Substitutions in a nanobody modelled against ribosomal protein uL29

A lone phenylalanine marked the binding site on the target, bacterial large ribosomal subunit protein uL29. It lay on a mostly helical surface that mixed charged and nonpolar side chains. No experiment contributed to this work, and all structures and binding effects were computational predictions.

Target sequence: MKKSEVHKMSDAEMTEEVARLRKQLFELKCQAVTEKIENPRQLGNIKRDIARILTEQRQRQLQESK

Starting nanobody (VHH) sequence: QVQLQESGGGLVQPGGSLTLSCAASGYTFRGLISGWFRQAPGKENEGVAAIEIGDGLATYADSVKGRFTISRDNAKDTVYLRMNSLKPEDTAIYYCASNFRDRGSGRKEHYWGQGTQVTVSS

Residues were numbered sequentially along each chain, not by an antibody scheme. In the starting model, the binder's second complementarity-determining region (CDR2) lay against target Leu25, Phe26, Lys29 and Lys47. Binder Ile33 in CDR1, with framework Phe37 and Trp112, covered the surface around target Val33 and Thr34, while CDR3 reached the adjoining target loop. Each variant was made from, and compared with, the best design so far, termed the reference.

(1) For the variant threonine 59 to aspartate, predicted target affinity was higher than that of the starting design. The CDR2 threonine had rested against target Leu25 and Phe26. Aspartate kept those contacts and added salt bridges to target Arg22 and Lys29, probably because it placed a negative charge near both with little change in bulk. This variant became the reference.

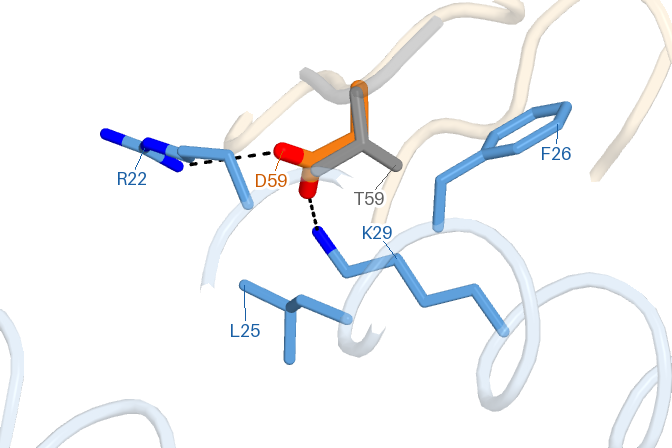
Binder threonine 59 to aspartate, with the old side chain in gray, the new one in orange, and target Arg22, Leu25, Phe26 and Lys29 in blue. In every panel, a dashed line is a polar contact in that particular model; the text follows the consensus of the predictions, so the two can differ.

(2) In this binder, isoleucine 33 to valine, alanine 58 to asparagine and aspartate 59 to proline were together predicted to reduce binding. Ile33 had lain against target Lys29 and Val33, whereas Ala58 had only grazed the target. No reliable binding pose emerged, so the new contacts were unknown. Proline's lack of charge and constrained backbone may have contributed.

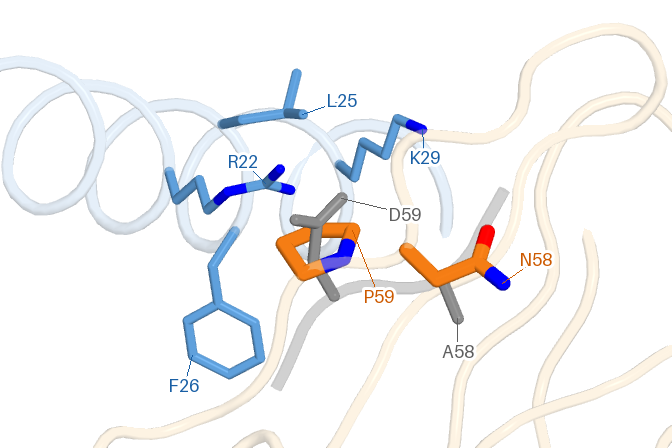
Binder aspartate 59 to proline and alanine 58 to asparagine, near target Arg22, Phe26 and Lys29.

(3) As a variant of the reference, aspartate 59 to tyrosine was predicted to be a weaker binder. The complex could not be modelled with confidence. An aromatic ring might seem suited to target Leu25 and Phe26, but it apparently could not compensate for the missing salt bridges.

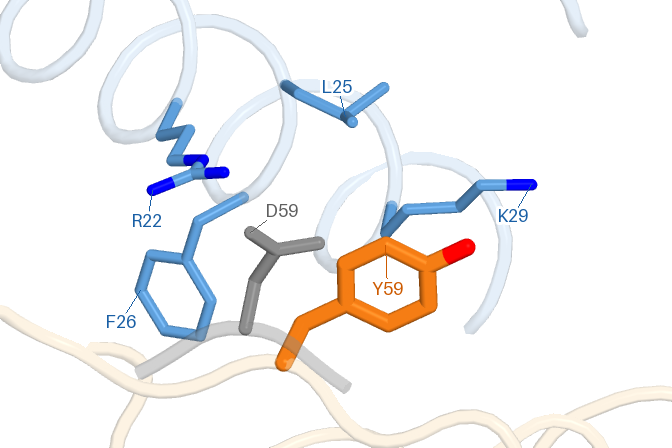
Binder aspartate 59 to tyrosine, beside target Arg22, Leu25, Phe26 and Lys29.

(4) Introducing aspartate 59 to alanine and alanine 97 to tryptophan greatly decreased predicted affinity. Ala97, at the base of CDR3, had only brushed target Val33. Tryptophan may have crowded that region while position 59 lost its charge, but the pose was uncertain and the effects were inseparable.

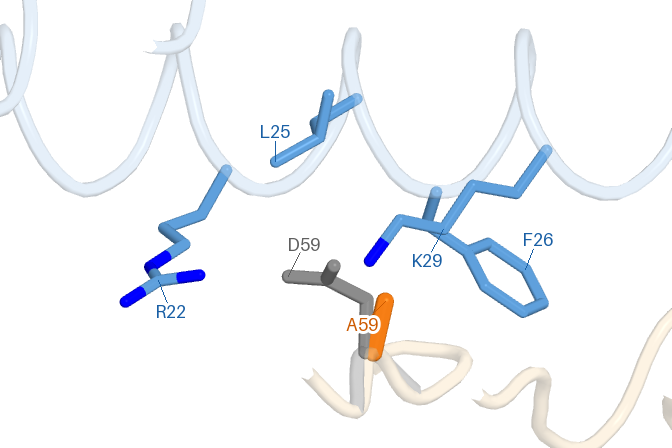
Binder aspartate 59 to alanine, superimposed on the earlier design's pose, with target Arg22, Phe26 and Lys29.

(5) For the variant combining serine 34 to glycine, leucine 57 to isoleucine and histidine 110 to glycine, computed affinity was lower. Binder Leu57 had made a backbone hydrogen bond with target Lys29, and His110 had bonded to the backbone of target Ala32. Ser34 had made little contact. The glycines may have loosened the binder, although no dependable pose was available to show this.

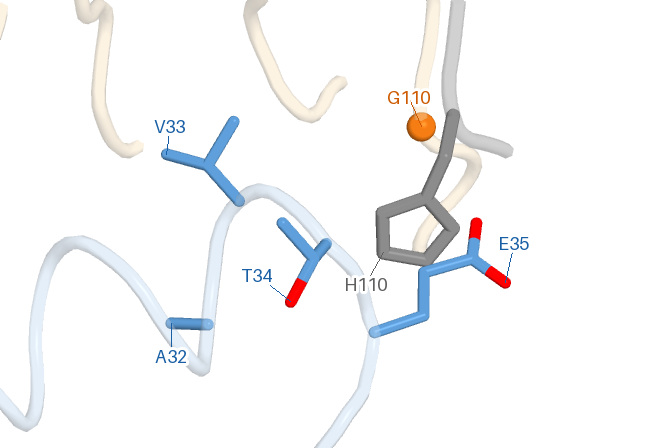
Binder histidine 110 to glycine, with target Ala32, Val33, Thr34 and Glu35.

(6) Alanine 50 to glutamine with glutamate 52 to phenylalanine was predicted to reduce binding sharply. In CDR2, Ala50 had sat against target Phe26 and Lys29, and Glu52 had formed salt bridges with target Lys29 and Lys47. The variant could not be placed reliably. Added bulk and lost charge were both plausible causes.

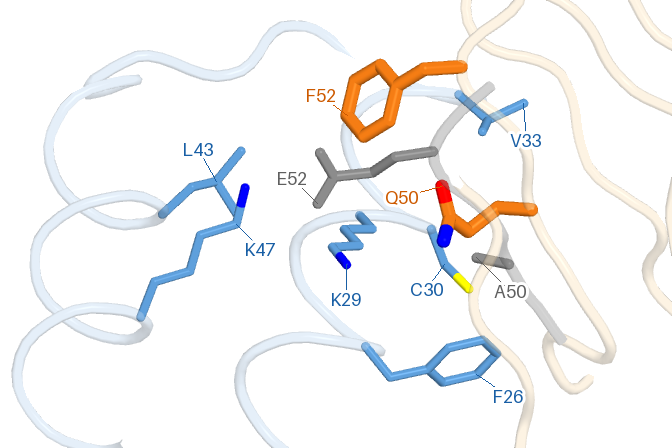
Binder alanine 50 to glutamine and glutamate 52 to phenylalanine, near target Phe26, Lys29 and Lys47.

(7) Alanine 50 to tryptophan alone gave a much weaker predicted binder than the reference. No convincing pose was found. The space beside target Phe26 and Lys29 had accommodated a methyl group and was probably too tight for an indole ring.

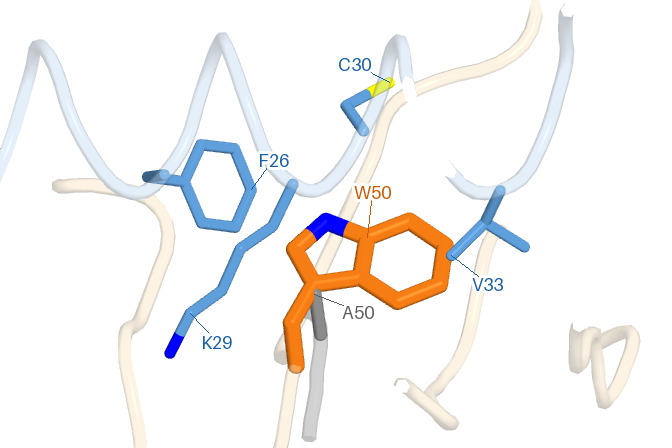
Binder alanine 50 to tryptophan, with target Phe26, Lys29, Cys30 and Val33.

(8) Introducing aspartate 59 to threonine and asparagine 99 to lysine greatly decreased computed affinity. Asn99 in CDR3 had hydrogen-bonded to the backbone of target Ala32, and the new contacts were unresolved. Restoring threonine undid variant 1, but the loss exceeded that earlier gain. Lysine therefore probably added a penalty, perhaps through repulsion from this lysine-rich site.

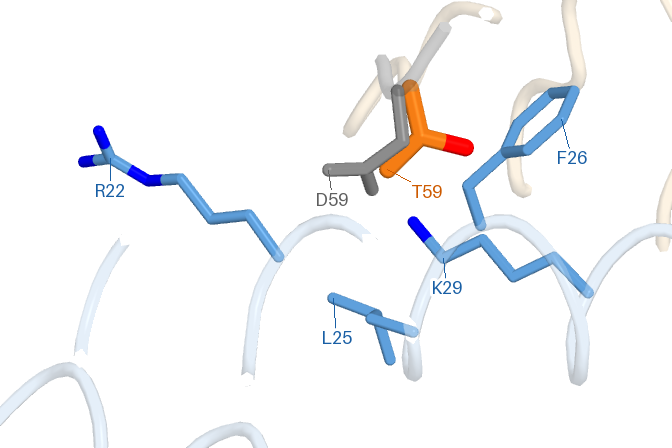
Binder aspartate 59 to threonine, beside target Arg22, Leu25, Phe26 and Lys29.

(9) For the variant isoleucine 33 to tryptophan, predicted affinity was far lower than that of the reference. Isoleucine had fitted against target Lys29 and Val33, whereas the variant had no well-defined pose. Both side chains were hydrophobic, so size or shape was the likely difficulty.

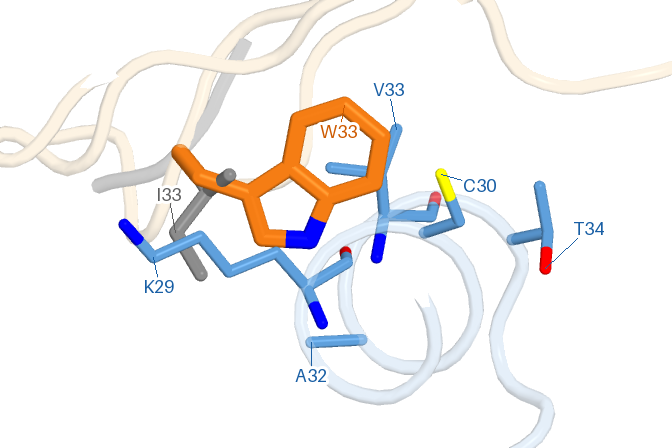
Binder isoleucine 33 to tryptophan, superimposed on the earlier design's pose, with target Lys29, Cys30 and Val33.

(10) In this binder, glutamate 52 to leucine, leucine 57 to methionine and aspartate 59 to glycine were predicted to reduce binding severely. The substitutions removed the CDR2 carboxylates that had paired with target Arg22, Lys29 and Lys47. No trustworthy complex resulted, and nonpolar contact presumably could not replace those charges.

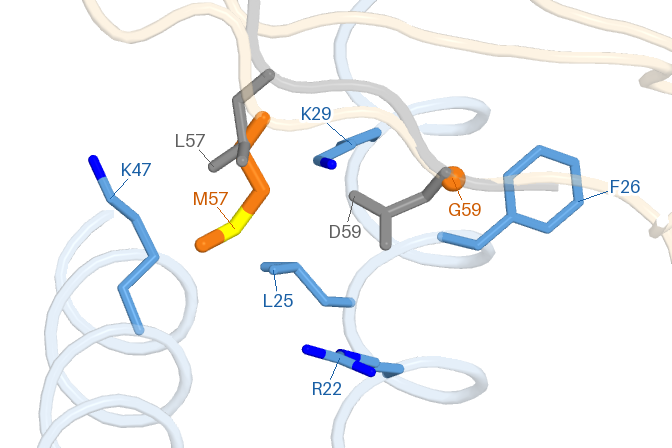
Binder leucine 57 to methionine and aspartate 59 to glycine, near target Arg22, Lys29 and Lys47.

(11) As a variant of the reference, aspartate 59 to glutamine was expected to bind more weakly. Its pose was uncertain. Glutamine, longer and neutral, could offer hydrogen bonds but no salt bridges to target Arg22 and Lys29, suggesting that polarity alone was insufficient.

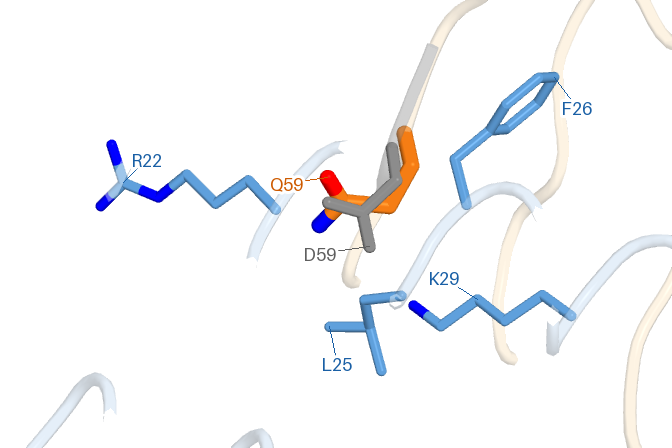
Binder aspartate 59 to glutamine, with target Arg22, Leu25, Phe26 and Lys29.

(12) Introducing isoleucine 33 to glutamate and serine 98 to valine decreased predicted affinity. Ser98 in CDR3 had scarcely reached target Val33, and the variant's contacts could not be assigned. Although target Lys29 was nearby, glutamate may have been poorly suited to the nonpolar face of target Val33. Its effect was not isolated.

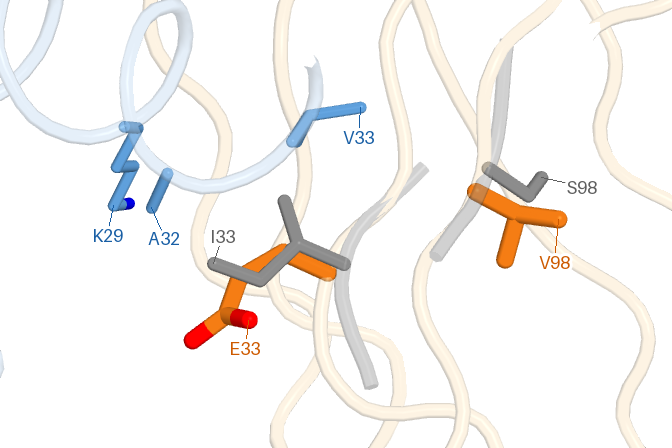
Binder isoleucine 33 to glutamate and serine 98 to valine, near target Lys29, Ala32 and Val33.

(13) For the variant aspartate 59 to tryptophan, computed affinity was far lower. As with tyrosine, no reliable pose emerged. The larger ring may have added crowding near target Leu25 and Phe26 to the cost of losing the salt bridges.

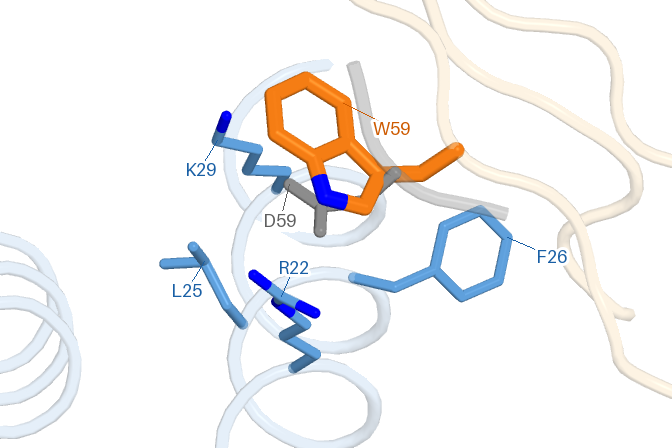
Binder aspartate 59 to tryptophan, beside target Arg22, Leu25, Phe26 and Lys29.

(14) In this binder, threonine 28 to serine with leucine 57 to aspartate was predicted to boost binding. Asp57 retained the backbone hydrogen bond with target Lys29 and the contact with target Lys47, and added salt bridges to target Arg22 and Lys29. Position 28 in CDR1 made no consistent contact before or after, so the new charge was a plausible explanation, though untested alone. Elsewhere, binder Asn99 and His110 gained contacts with target Val33 and Lys36, respectively, while binder Ala50 left target Phe26 and binder Asp62 lost its salt bridge to target Lys23. Both substitutions entered the reference.

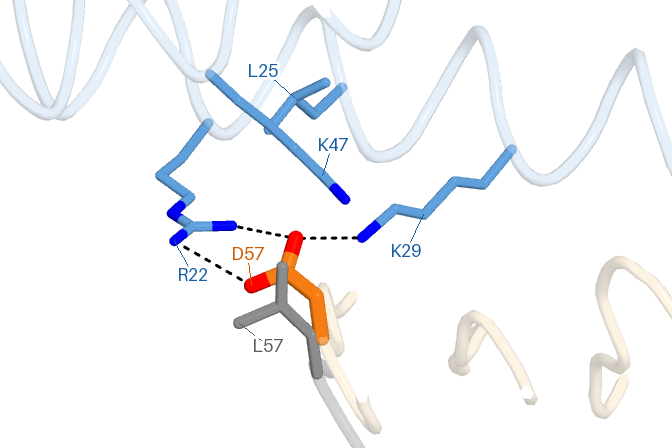
Binder leucine 57 to aspartate, with target Arg22, Leu25, Lys29 and Lys47.

(15) Glutamate 52 to serine with serine 98 to asparagine gave a weaker predicted binder than the new reference. Ser52 hardly reached target Lys29 and Lys47, with which glutamate had formed salt bridges, and position 98 still only skimmed target Val33. Binder Ala50 regained contact with target Phe26, but the lost charge pairing probably mattered more.

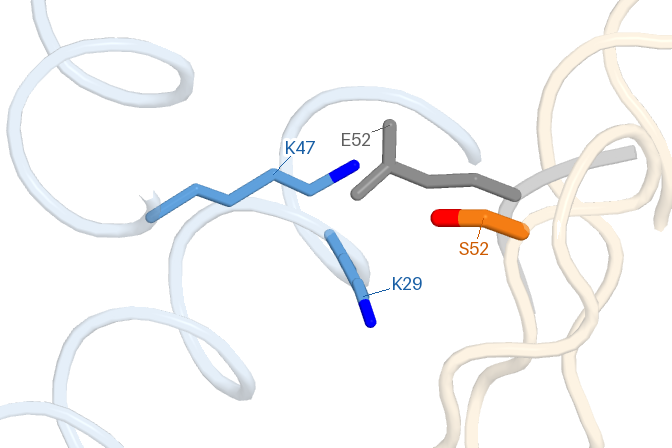
Binder glutamate 52 to serine, with target Lys29 and Lys47.

(16) Introducing asparagine 99 to leucine, glutamate 109 to tyrosine and histidine 110 to asparagine into CDR3 increased predicted affinity. Leu99 gave up a hydrogen bond to target Ala32 but nestled against target Ala32, Val33, Lys36 and Glu38. Asn110 hydrogen-bonded to the target backbone at Val33 and Thr34, whereas histidine had done so at Ala32 and Glu35. Tyr109 lightly touched target Lys36, where glutamate had made no lasting contact. The loop may have fitted the target more closely, but no single substitution could be credited. All were carried forward.

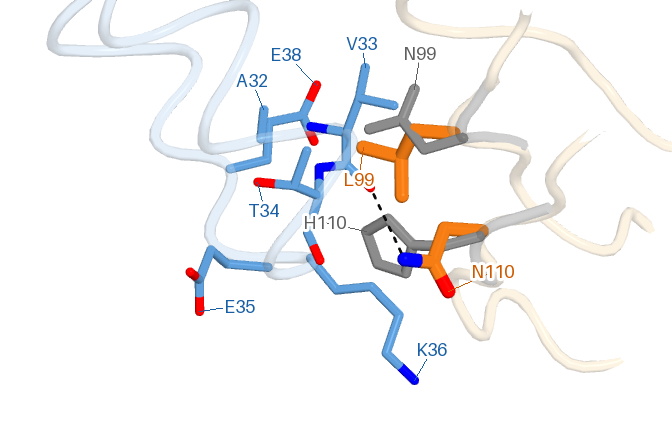
Binder histidine 110 to asparagine and asparagine 99 to leucine, along target Ala32 through Lys36 and Glu38.

(17) For the variant combining isoleucine 33 to phenylalanine, aspartate 59 to tyrosine and serine 98 to threonine, predicted affinity was far lower. Its binding mode was unresolved. Crowding at target Val33 and loss of the Asp59 salt bridges were plausible causes, consistent with variants 9 and 3.

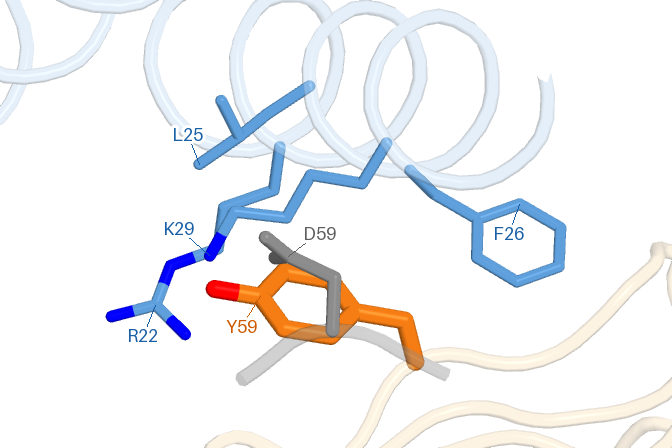
Binder aspartate 59 to tyrosine, near target Arg22, Leu25, Phe26 and Lys29.

(18) In this binder, phenylalanine 100 to isoleucine with lysine 108 to leucine was predicted to reduce binding. Position 100 had no stable contact in either form. Leu108 still touched target Glu38 and gained a backbone hydrogen bond with target Lys36, but lysine's salt bridge to Glu38 disappeared. That loss may have contributed, although the hydrogen bonds of binder Asn110 also shifted, and binder Asp59 and Leu99 lost contact with target Leu25 and Ala32, respectively.

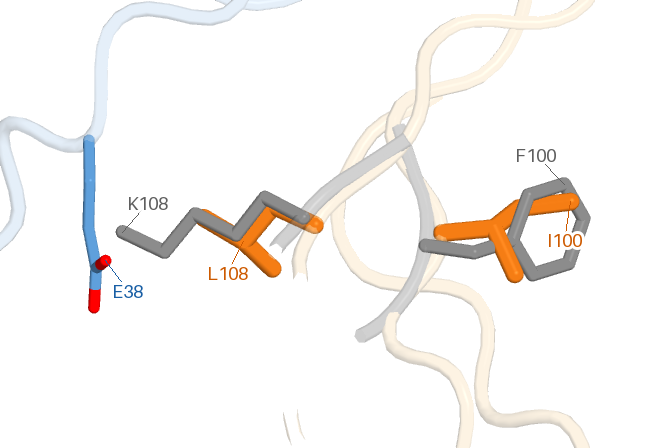
Binder lysine 108 to leucine and phenylalanine 100 to isoleucine, with target Glu38.

The best design was variant 16, which carried Ser28, Asp57, Asp59, Leu99, Tyr109 and Asn110. It was predicted to bind far better than the starting nanobody, and its interface was modelled with moderate confidence.

Final sequence: QVQLQESGGGLVQPGGSLTLSCAASGYSFRGLISGWFRQAPGKENEGVAAIEIGDGDADYADSVKGRFTISRDNAKDTVYLRMNSLKPEDTAIYYCASLFRDRGSGRKYNYWGQGTQVTVSS

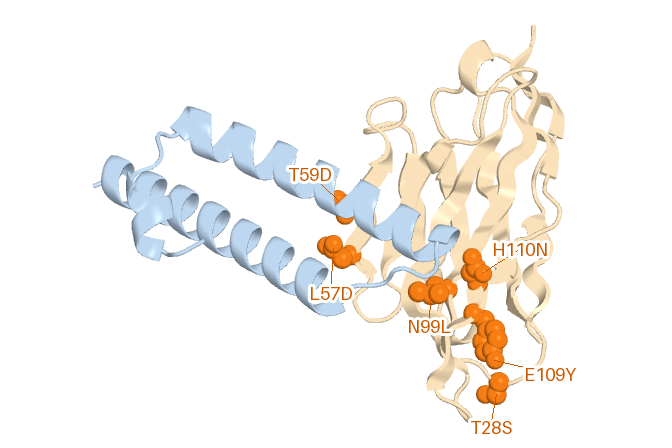
The final complex, with the target in pale blue, the binder in pale orange and side chains differing from the start as orange spheres.

Overall, the predictions favored an acidic CDR2, with binder Glu52, Asp55, Asp57 and Asp59 facing the basic patch formed by target Arg22, Lys29 and Lys47. The evidence was clearest at position 59, where aspartate outperformed threonine, glutamine, tyrosine and tryptophan in single substitutions. Beside these charges, the models favored compact nonpolar side chains, namely binder Ile33 against target Val33 and binder Ala50 against target Lys29. Framework Phe37, Ala61 and Trp112 supplied further packing but were never varied.

In CDR3, the preferred combination included nonpolar Leu99, Asn110 bonded to the target backbone, and positive Lys108 opposite target Glu38, although these positions were changed only in groups. The predictions argued against removing CDR2 acids, against tryptophan at binder positions 33, 50 or 59 and, less directly, against lysine at position 99.